User: The target is nitrogen regulatory protein P-II from Sediminispirochaeta: MIEMNIIANQSIEEDIIEVLEARGFRDNFSLFSPLFGRGRHGRREASAIWPEKNVMFYIVMEDDQIDVLVADLKMLKEKFEQEGIRCYVKRDISRLL
The starting antibody Fv, numbered sequentially along each chain: VH: QVQLVQSGAEVKKPGSSVKVSCKASGGTFRVRRISWVRQAPGQGLEWMGWIKLSSGNPNYAQKFQGRVIITADESSNTAYMELNSLKSEDTAVYYCAKIGIFDFLPNLPPTEDNQDIWGQGTMVTVSS VL: DIVLTQTPLSLPVSLGDQASISCRSSQSLDSSNGGNYLHWYLQKPGQSPKLLIYKVSNRYSGVPDRFSGSGSGTDFTLKISRVEAEDLGVYFCSQDGKGFRYTFGAGTKLELK

Computed backbone of the complex, before any changes:
Amino acid sequence: MIEMNIIANQSIEEDIIEVLEARGFRDNFSLFSPLFGRGRHGRREASAIWPEKNVMFYIVMEDDQIDVLVADLKMLKEKFEQEGIRCYVKRDISRLL
Amino acid sequence: QVQLVQSGAEVKKPGSSVKVSCKASGGTFRVRRISWVRQAPGQGLEWMGWIKLSSGNPNYAQKFQGRVIITADESSNTAYMELNSLKSEDTAVYYCAKIGIFDFLPNLPPTEDNQDIWGQGTMVTVSS
Amino acid sequence: DIVLTQTPLSLPVSLGDQASISCRSSQSLDSSNGGNYLHWYLQKPGQSPKLLIYKVSNRYSGVPDRFSGSGSGTDFTLKISRVEAEDLGVYFCSQDGKGFRYTFGAGTKLELK
């Protein structure tokens, strides 16, 4: 099993949810919102008065589901070029309960 | 199945404003983004903007920036389009639409949950 | 914003003819992920527009296989192999390449001679 973490700008939260739902992830992800973070987009303004507002999606999935969802997230990143999307995975996890 | 139901036809005088509603109802999935598109008689389609229903965050076509206000009421699952300072050339059918994400995602065919849905249209006539 | 130019604006046909409609965009509609954000709609008199073809060549649910789309970059084509009476109406190309900001072609009226 794989653990996926999606960190993105809060402005595209609904768009990511729509993608997850379309791929069958309706009730099997957790959302942490808001998150205050610093990334490439935040540092681009260097003199910002306020922190970047982000969200994080936590999803556990089967190994064969990852490539499809990563391709979807790349399409969202292309559509919203100014919004940060980052996707991190950990492999070889097990559900114990 | 999800349906978009729009408010009824309106007749307006030049210089006034109009507000058209679009209610999403039915189906097993939530409508998250609604676009507004108009069509003058015998003419093509013009995209006016969209709104995200949960956040109330709109995006406007440049042509309509400053004249159109698109809003949402998440609790009633309804979007609104208001067009101000009406002129005779604003006489048109105004559509709301929900476009499925299959149109940009790879290898995602249309399904019950990701369909292309248009409202019935609202005729707005601007005359003296 | 991206301008879509359709040709012809009027296309008179007889039933059973092959029909071909062109859409040219002012900018490339290719994506870095290998997709093209060009779609085709049919609007019959008194009806809302209905999606026919999405992402250049994919038929929407219930669309007959006599409809086909092709193209890339800036040049796209919709073909109808044998026109039937139910195919009459106005065809629009559309695009939504950035931020879901749509534009439409002016339309091509498919009508009987």

Reply: All structures and binding changes here are computed predictions, not laboratory measurements.

User: Classify the first trial, heavy-chain leucine 53 to methionine, as affinity-enhancing, affinity-reducing or neutral.

Reply: Predicted neutral. Either side chain only grazes target Glu14 from CDR-H2, so the starting design remains the reference.

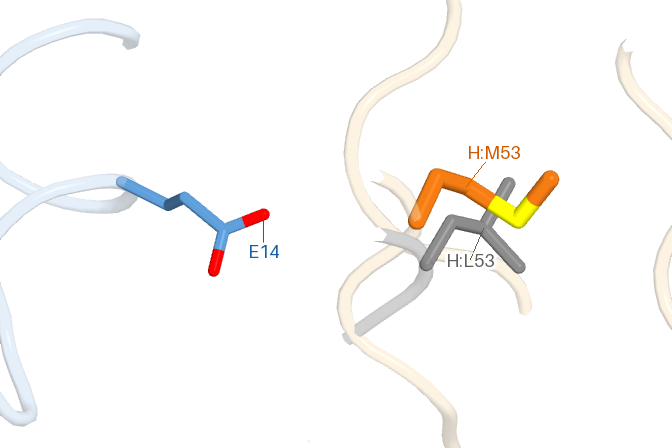
Heavy-chain leucine 53 to methionine near target Glu14, with the old side chain gray, the new orange and the target blue. Dashes in these pictures mark polar contacts in a single prediction; the text counts only contacts that most of the models share.

User: Should I expect binding to change with heavy-chain lysine 52 to tyrosine and isoleucine 101 to leucine, plus light-chain serine 32 to glutamate and asparagine 33 to aspartate?

Reply: Yes, much for the worse, with no reliable pose predicted. Light-chain Ser32 hydrogen-bonds to target Glu78, so two new acids there may be repelled, but no substitution can be blamed individually.

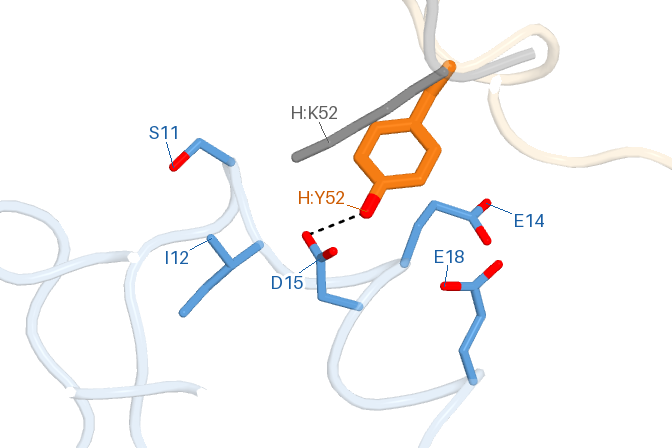
Heavy-chain lysine 52 to tyrosine near target Ser11, Glu14 and Asp15.

User: Is heavy-chain lysine 52 to tyrosine alone tighter or looser than the reference?

Reply: Looser, as modelled. Lysine forms a salt bridge with target Asp15 and a hydrogen bond to Ser11's backbone. Tyrosine rests against Glu14 and Asp15 and hydrogen-bonds to the latter, but lacks the charge pair, and its bulk may explain why neighbouring heavy-chain Ser54 loses Glu14.

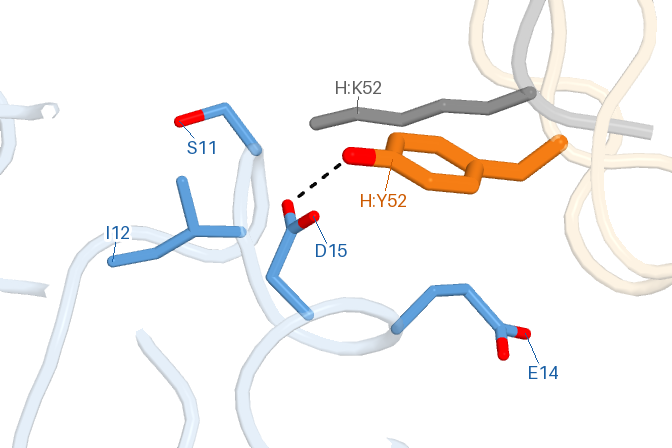
Heavy-chain lysine 52 to tyrosine beside target Ser11, Ile12, Glu14 and Asp15.

User: Say we substitute light-chain tyrosine 37 to arginine. Gain, loss or no real change?

Reply: A predicted loss. Tyrosine lies against target Met75 and Lys79 and hydrogen-bonds to Glu78. Arginine keeps only Lys79, whose positive charge probably repels it.

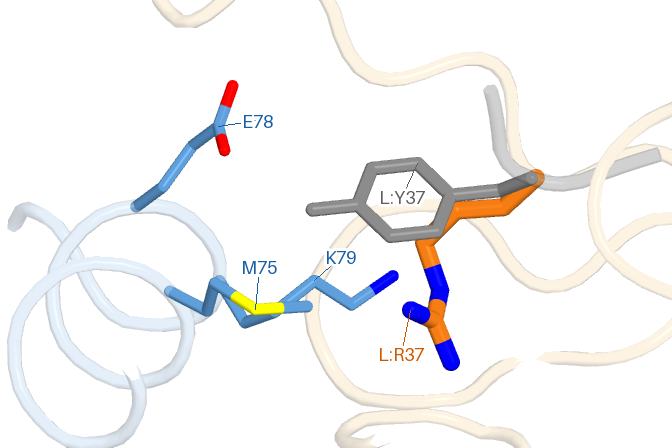
Light-chain tyrosine 37 to arginine near target Met75, Glu78 and Lys79.

User: What happens if I introduce heavy-chain leucine 108 to isoleucine?

Reply: Predicted binding stays put. Isoleucine sits more snugly against target Ala22 and Arg23, which leucine only brushes, without an evident benefit.

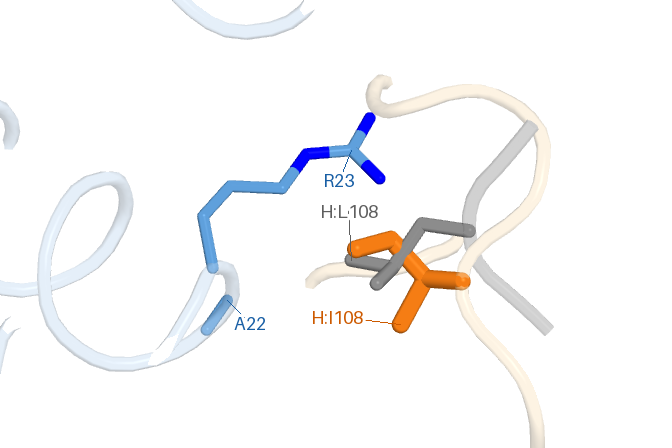
Heavy-chain leucine 108 to isoleucine beside target Ala22 and Arg23.

User: How would you classify light-chain glycine 99 to arginine?

Reply: Affinity-enhancing in the prediction, and it becomes the reference. This CDR-L3 position keeps its backbone hydrogen bond to target Lys79, while the new side chain lies against Phe80 and forms a salt bridge with Glu83. Arginine's long stem and charged tip probably suit that aromatic and acidic pair.

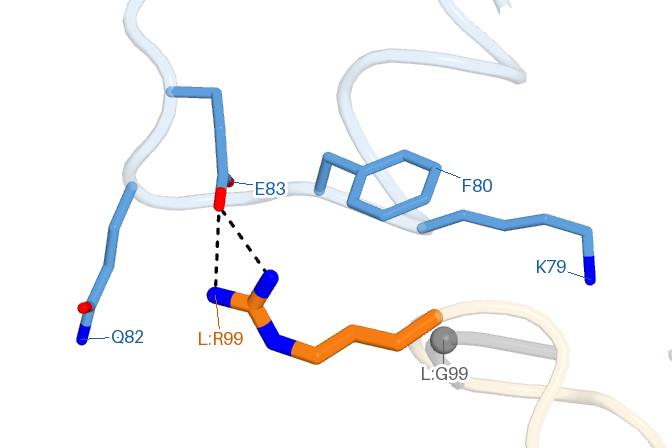
Light-chain glycine 99 to arginine near target Lys79, Phe80 and Glu83.

User: Should heavy-chain arginine 33 to tyrosine leave binding intact, or change it?

Reply: The prediction changes sharply for the worse, with no dependable pose. Arginine in CDR-H1 bridges both Asp15 and Glu18 on the target, an apparent anchor that neutral tyrosine cannot replace.

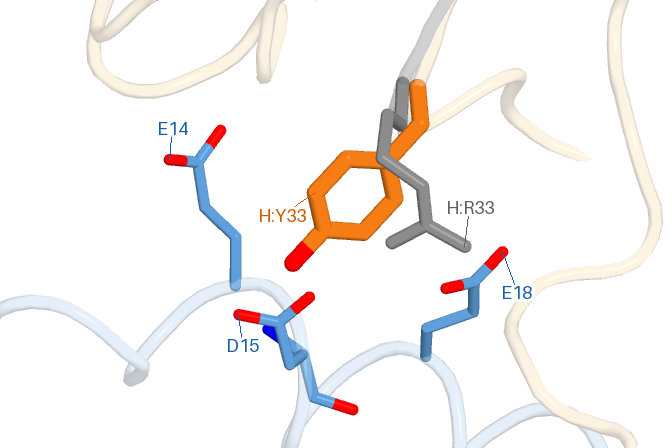
Heavy-chain arginine 33 to tyrosine, overlaid on the earlier pose near target Asp15 and Glu18.

User: On this reference, is heavy-chain leucine 53 to methionine tighter or looser?

Reply: Neither; predicted affinity is about equal. Both residues again scarcely reach target Glu14, and leucine stays.

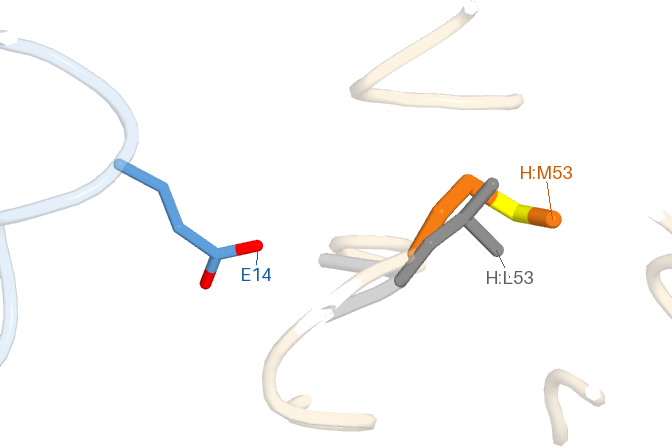
Heavy-chain leucine 53 to methionine beside target Glu14.

User: Suppose we substitute light-chain tyrosine 37 to threonine. Gain or loss?

Reply: A predicted gain, making this the reference. Threonine gives up tyrosine's contacts with target Met75 and Glu78 and hardly reaches Lys79, so the contacts don't explain the improvement. Given arginine's result, a small, uncharged residue may simply fit better.

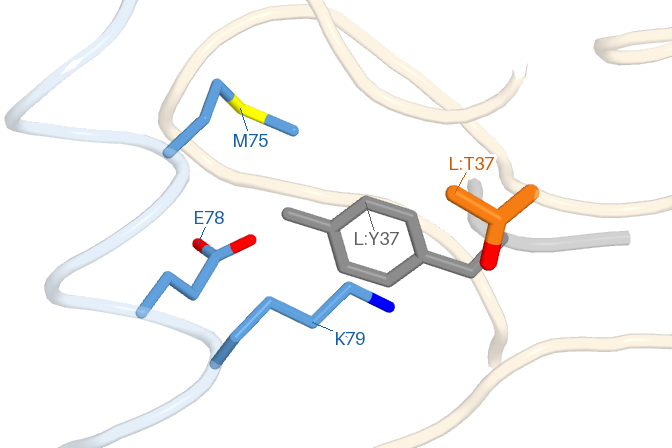
Light-chain tyrosine 37 to threonine near target Met75, Glu78 and Lys79.

User: What happens with light-chain asparagine 33 to serine?

Reply: Modelled binding holds steady. Serine loses target Lys74 but still touches Met75 and hydrogen-bonds to Glu78, now through its backbone too. Either small polar residue seems adequate, and asparagine stays.

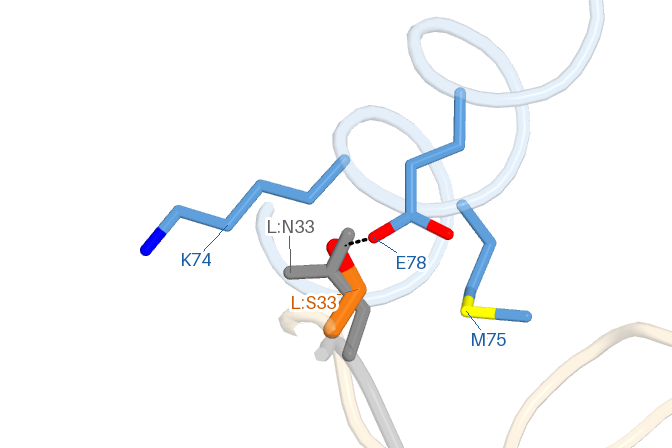
Light-chain asparagine 33 to serine beside target Lys74, Met75 and Glu78.

User: Classify heavy-chain isoleucine 101 to leucine.

Reply: Predicted neutral. This CDR-H3 position keeps target Glu18 and loses Ala22, while heavy-chain Pro106 picks up Ala71. The reference stands.

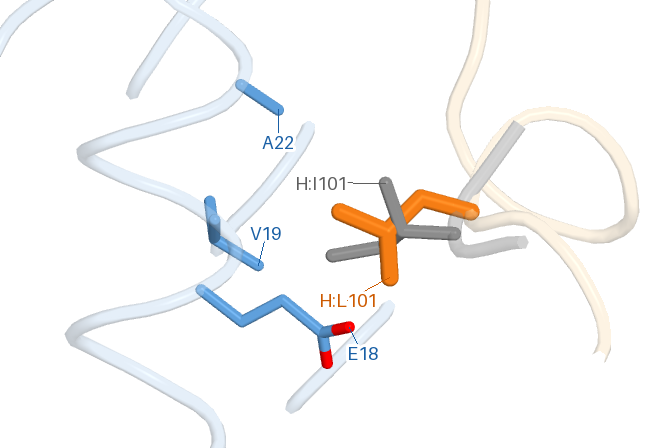
Heavy-chain isoleucine 101 to leucine near target Glu18, Val19 and Ala22.

User: Should I expect a change from heavy-chain serine 54 to proline with light-chain serine 31 to tyrosine, serine 32 to asparagine and phenylalanine 100 to leucine?

Reply: No, predicted binding is left intact. Pro54 still touches target Glu14, and Asn32 bonds to Glu78 through its backbone. Tyr31 trades a hydrogen bond for packing along target Met75, Glu78 and Lys79, while Leu100 keeps Phe80 but drops Leu76 and Lys79. Gains and losses may cancel, and none is carried forward.

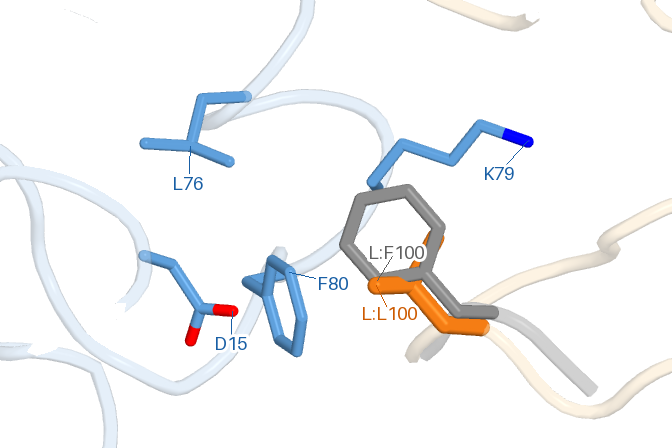
Light-chain phenylalanine 100 to leucine near target Leu76, Lys79 and Phe80.

User: Take heavy-chain phenylalanine 29 to aspartate, arginine 32 to histidine and lysine 52 to histidine, with light-chain serine 32 to glutamine. Tighter or looser?

Reply: Tighter, as computed, and all four enter the reference. Where phenylalanine had no lasting contact, Asp29 forms a salt bridge with target Arg26, though it sits near the like-charged Glu21. Both histidines trade salt bridges for hydrogen bonds, His32 to target Glu21 and His52 to Asp15. His32 also lies against Glu14, Ile17 and Glu18, and His52 against Glu14 and Asp15. Light-chain Gln32 bonds to Glu78 through its backbone. Credit belongs to the group, though position 52 evidently can do without lysine here.

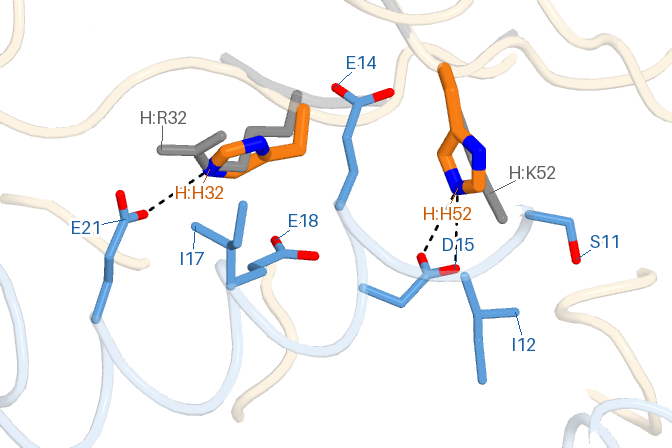
Heavy-chain arginine 32 to histidine and lysine 52 to histidine near target Glu14, Asp15, Ile17, Glu18 and Glu21.

User: Say we combine heavy-chain aspartate 29 to phenylalanine, histidine 32 to arginine and isoleucine 101 to leucine with light-chain asparagine 33 to phenylalanine. Gain or loss?

Reply: A modelled loss. Arg32 forms salt bridges with target Glu14 and Glu21, but Phe29 gives up Arg26, Leu101 loses Val19 and Ala22, and light-chain Phe33 cannot keep asparagine's hydrogen bond to Glu78. The leucine was neutral earlier, which points tentatively to the others.

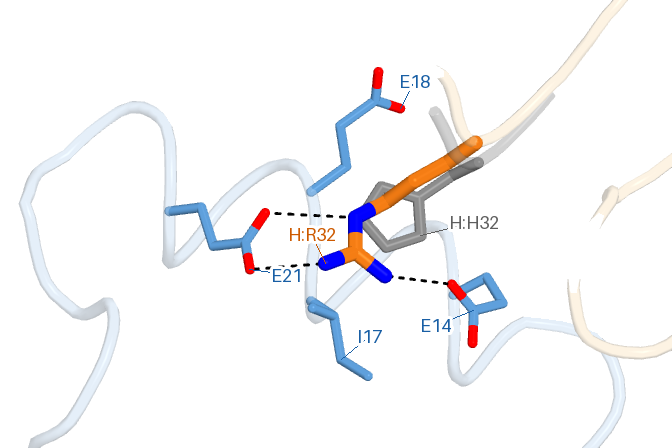
Heavy-chain histidine 32 to arginine near target Glu14, Ile17, Glu18 and Glu21.

User: What happens with heavy-chain serine 54 to threonine, proline 106 to isoleucine and leucine 108 to tryptophan, plus light-chain phenylalanine 100 to tryptophan?

Reply: Predicted binding decreases. Thr54 adds a hydrogen bond to target Glu14, Trp100 adds one to Asp15, and Trp108 reaches Ala22. However, Ile106 loses proline's hold on target Arg23, Ala71 and Met75. Removing proline's rigidity may loosen CDR-H3, though that substitution is not isolated.

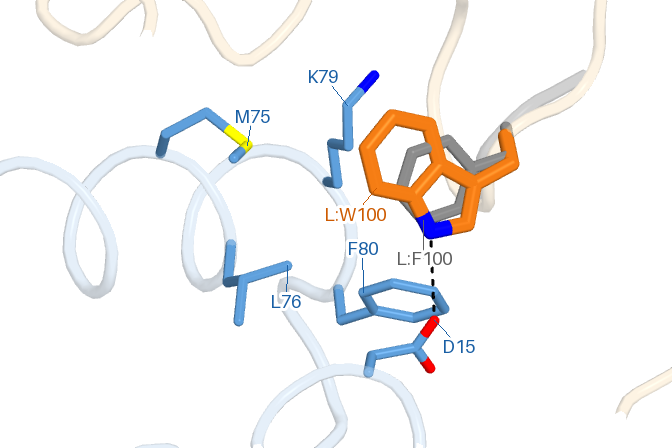
Light-chain phenylalanine 100 to tryptophan near target Asp15, Lys79 and Phe80.

User: Classify heavy-chain histidine 52 to arginine, serine 55 to asparagine and leucine 105 to asparagine, with light-chain phenylalanine 100 to arginine.

Reply: Strongly affinity-reducing in the prediction, with no trustworthy pose. His52 and Ser55 had engaged target Glu14, Leu105 covered Val19 and Asp72, and Phe100 lay against Lys79 and Phe80. Making two hydrophobic contacts polar is a plausible cause, but the effects cannot be separated.

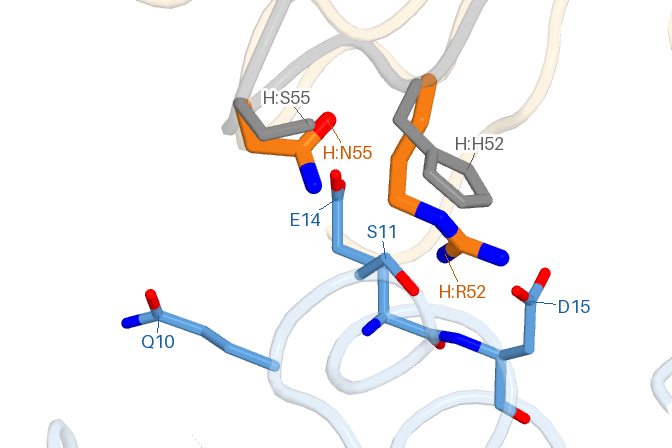
Heavy-chain histidine 52 to arginine and serine 55 to asparagine, overlaid on the earlier pose near target Ser11, Glu14 and Asp15.

User: Should I expect heavy-chain leucine 105 to proline to change binding?

Reply: Yes, it is predicted to be far worse. Leucine's packing against target Val19 and Asp72 disappears, and heavy-chain Asp29 also loses contact with Glu21 and Arg26. Proline probably removes a hydrophobic anchor and may distort the loop.

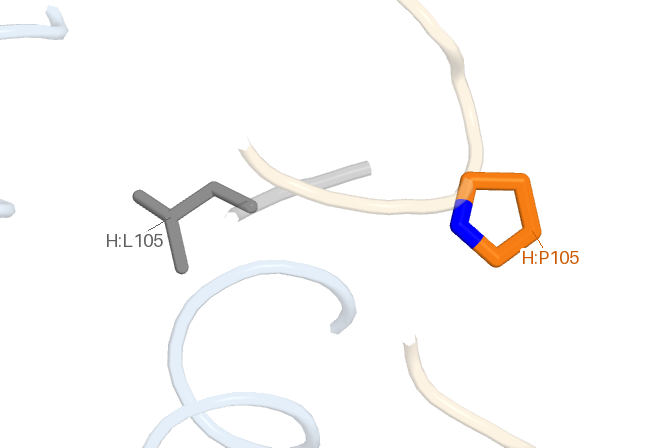
Heavy-chain leucine 105 to proline, with the old binder overlaid on the new pose.

User: Which design is best overall, and what does this target want?

Reply: The best carries heavy-chain Asp29, His32 and His52 with light-chain Gln32, Thr37 and Arg99. It has a confidently modelled interface and is predicted to bind far better than the start: VH: QVQLVQSGAEVKKPGSSVKVSCKASGGTDRVHRISWVRQAPGQGLEWMGWIHLSSGNPNYAQKFQGRVIITADESSNTAYMELNSLKSEDTAVYYCAKIGIFDFLPNLPPTEDNQDIWGQGTMVTVSS VL: DIVLTQTPLSLPVSLGDQASISCRSSQSLDSQNGGNTLHWYLQKPGQSPKLLIYKVSNRYSGVPDRFSGSGSGTDFTLKISRVEAEDLGVYFCSQDGKRFRYTFGAGTKLELK

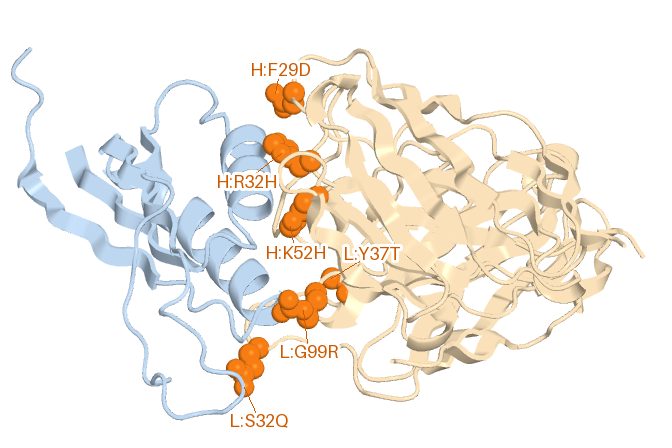
The final complex, with the target pale blue, the binder pale orange and substituted side chains as orange spheres.

The predictions favor heavy-chain Arg33 against target Asp15 and Glu18, with hydrogen-bonding neighbours along that acidic helix. Histidines at heavy-chain 32 and 52 and Asp29 facing Arg26 are supported only as part of a group. In CDR-H3, they favor hydrophobic Leu105 against Val19, alongside Phe104 and Pro106, which meet Met75.

On the light chain, they favor Arg99 reaching target Phe80 and Glu83, a small neutral residue at 37, and uncharged hydrogen-bond donors near Glu78, while Asp96 pairs with Lys79 in the final model.

They disfavor tyrosine at heavy-chain 33 or 52, proline at heavy-chain 105, arginine at light-chain 37 and, less certainly, acids facing Glu78. Conservative substitutions at heavy-chain 53, 101 and 108 make little predicted difference.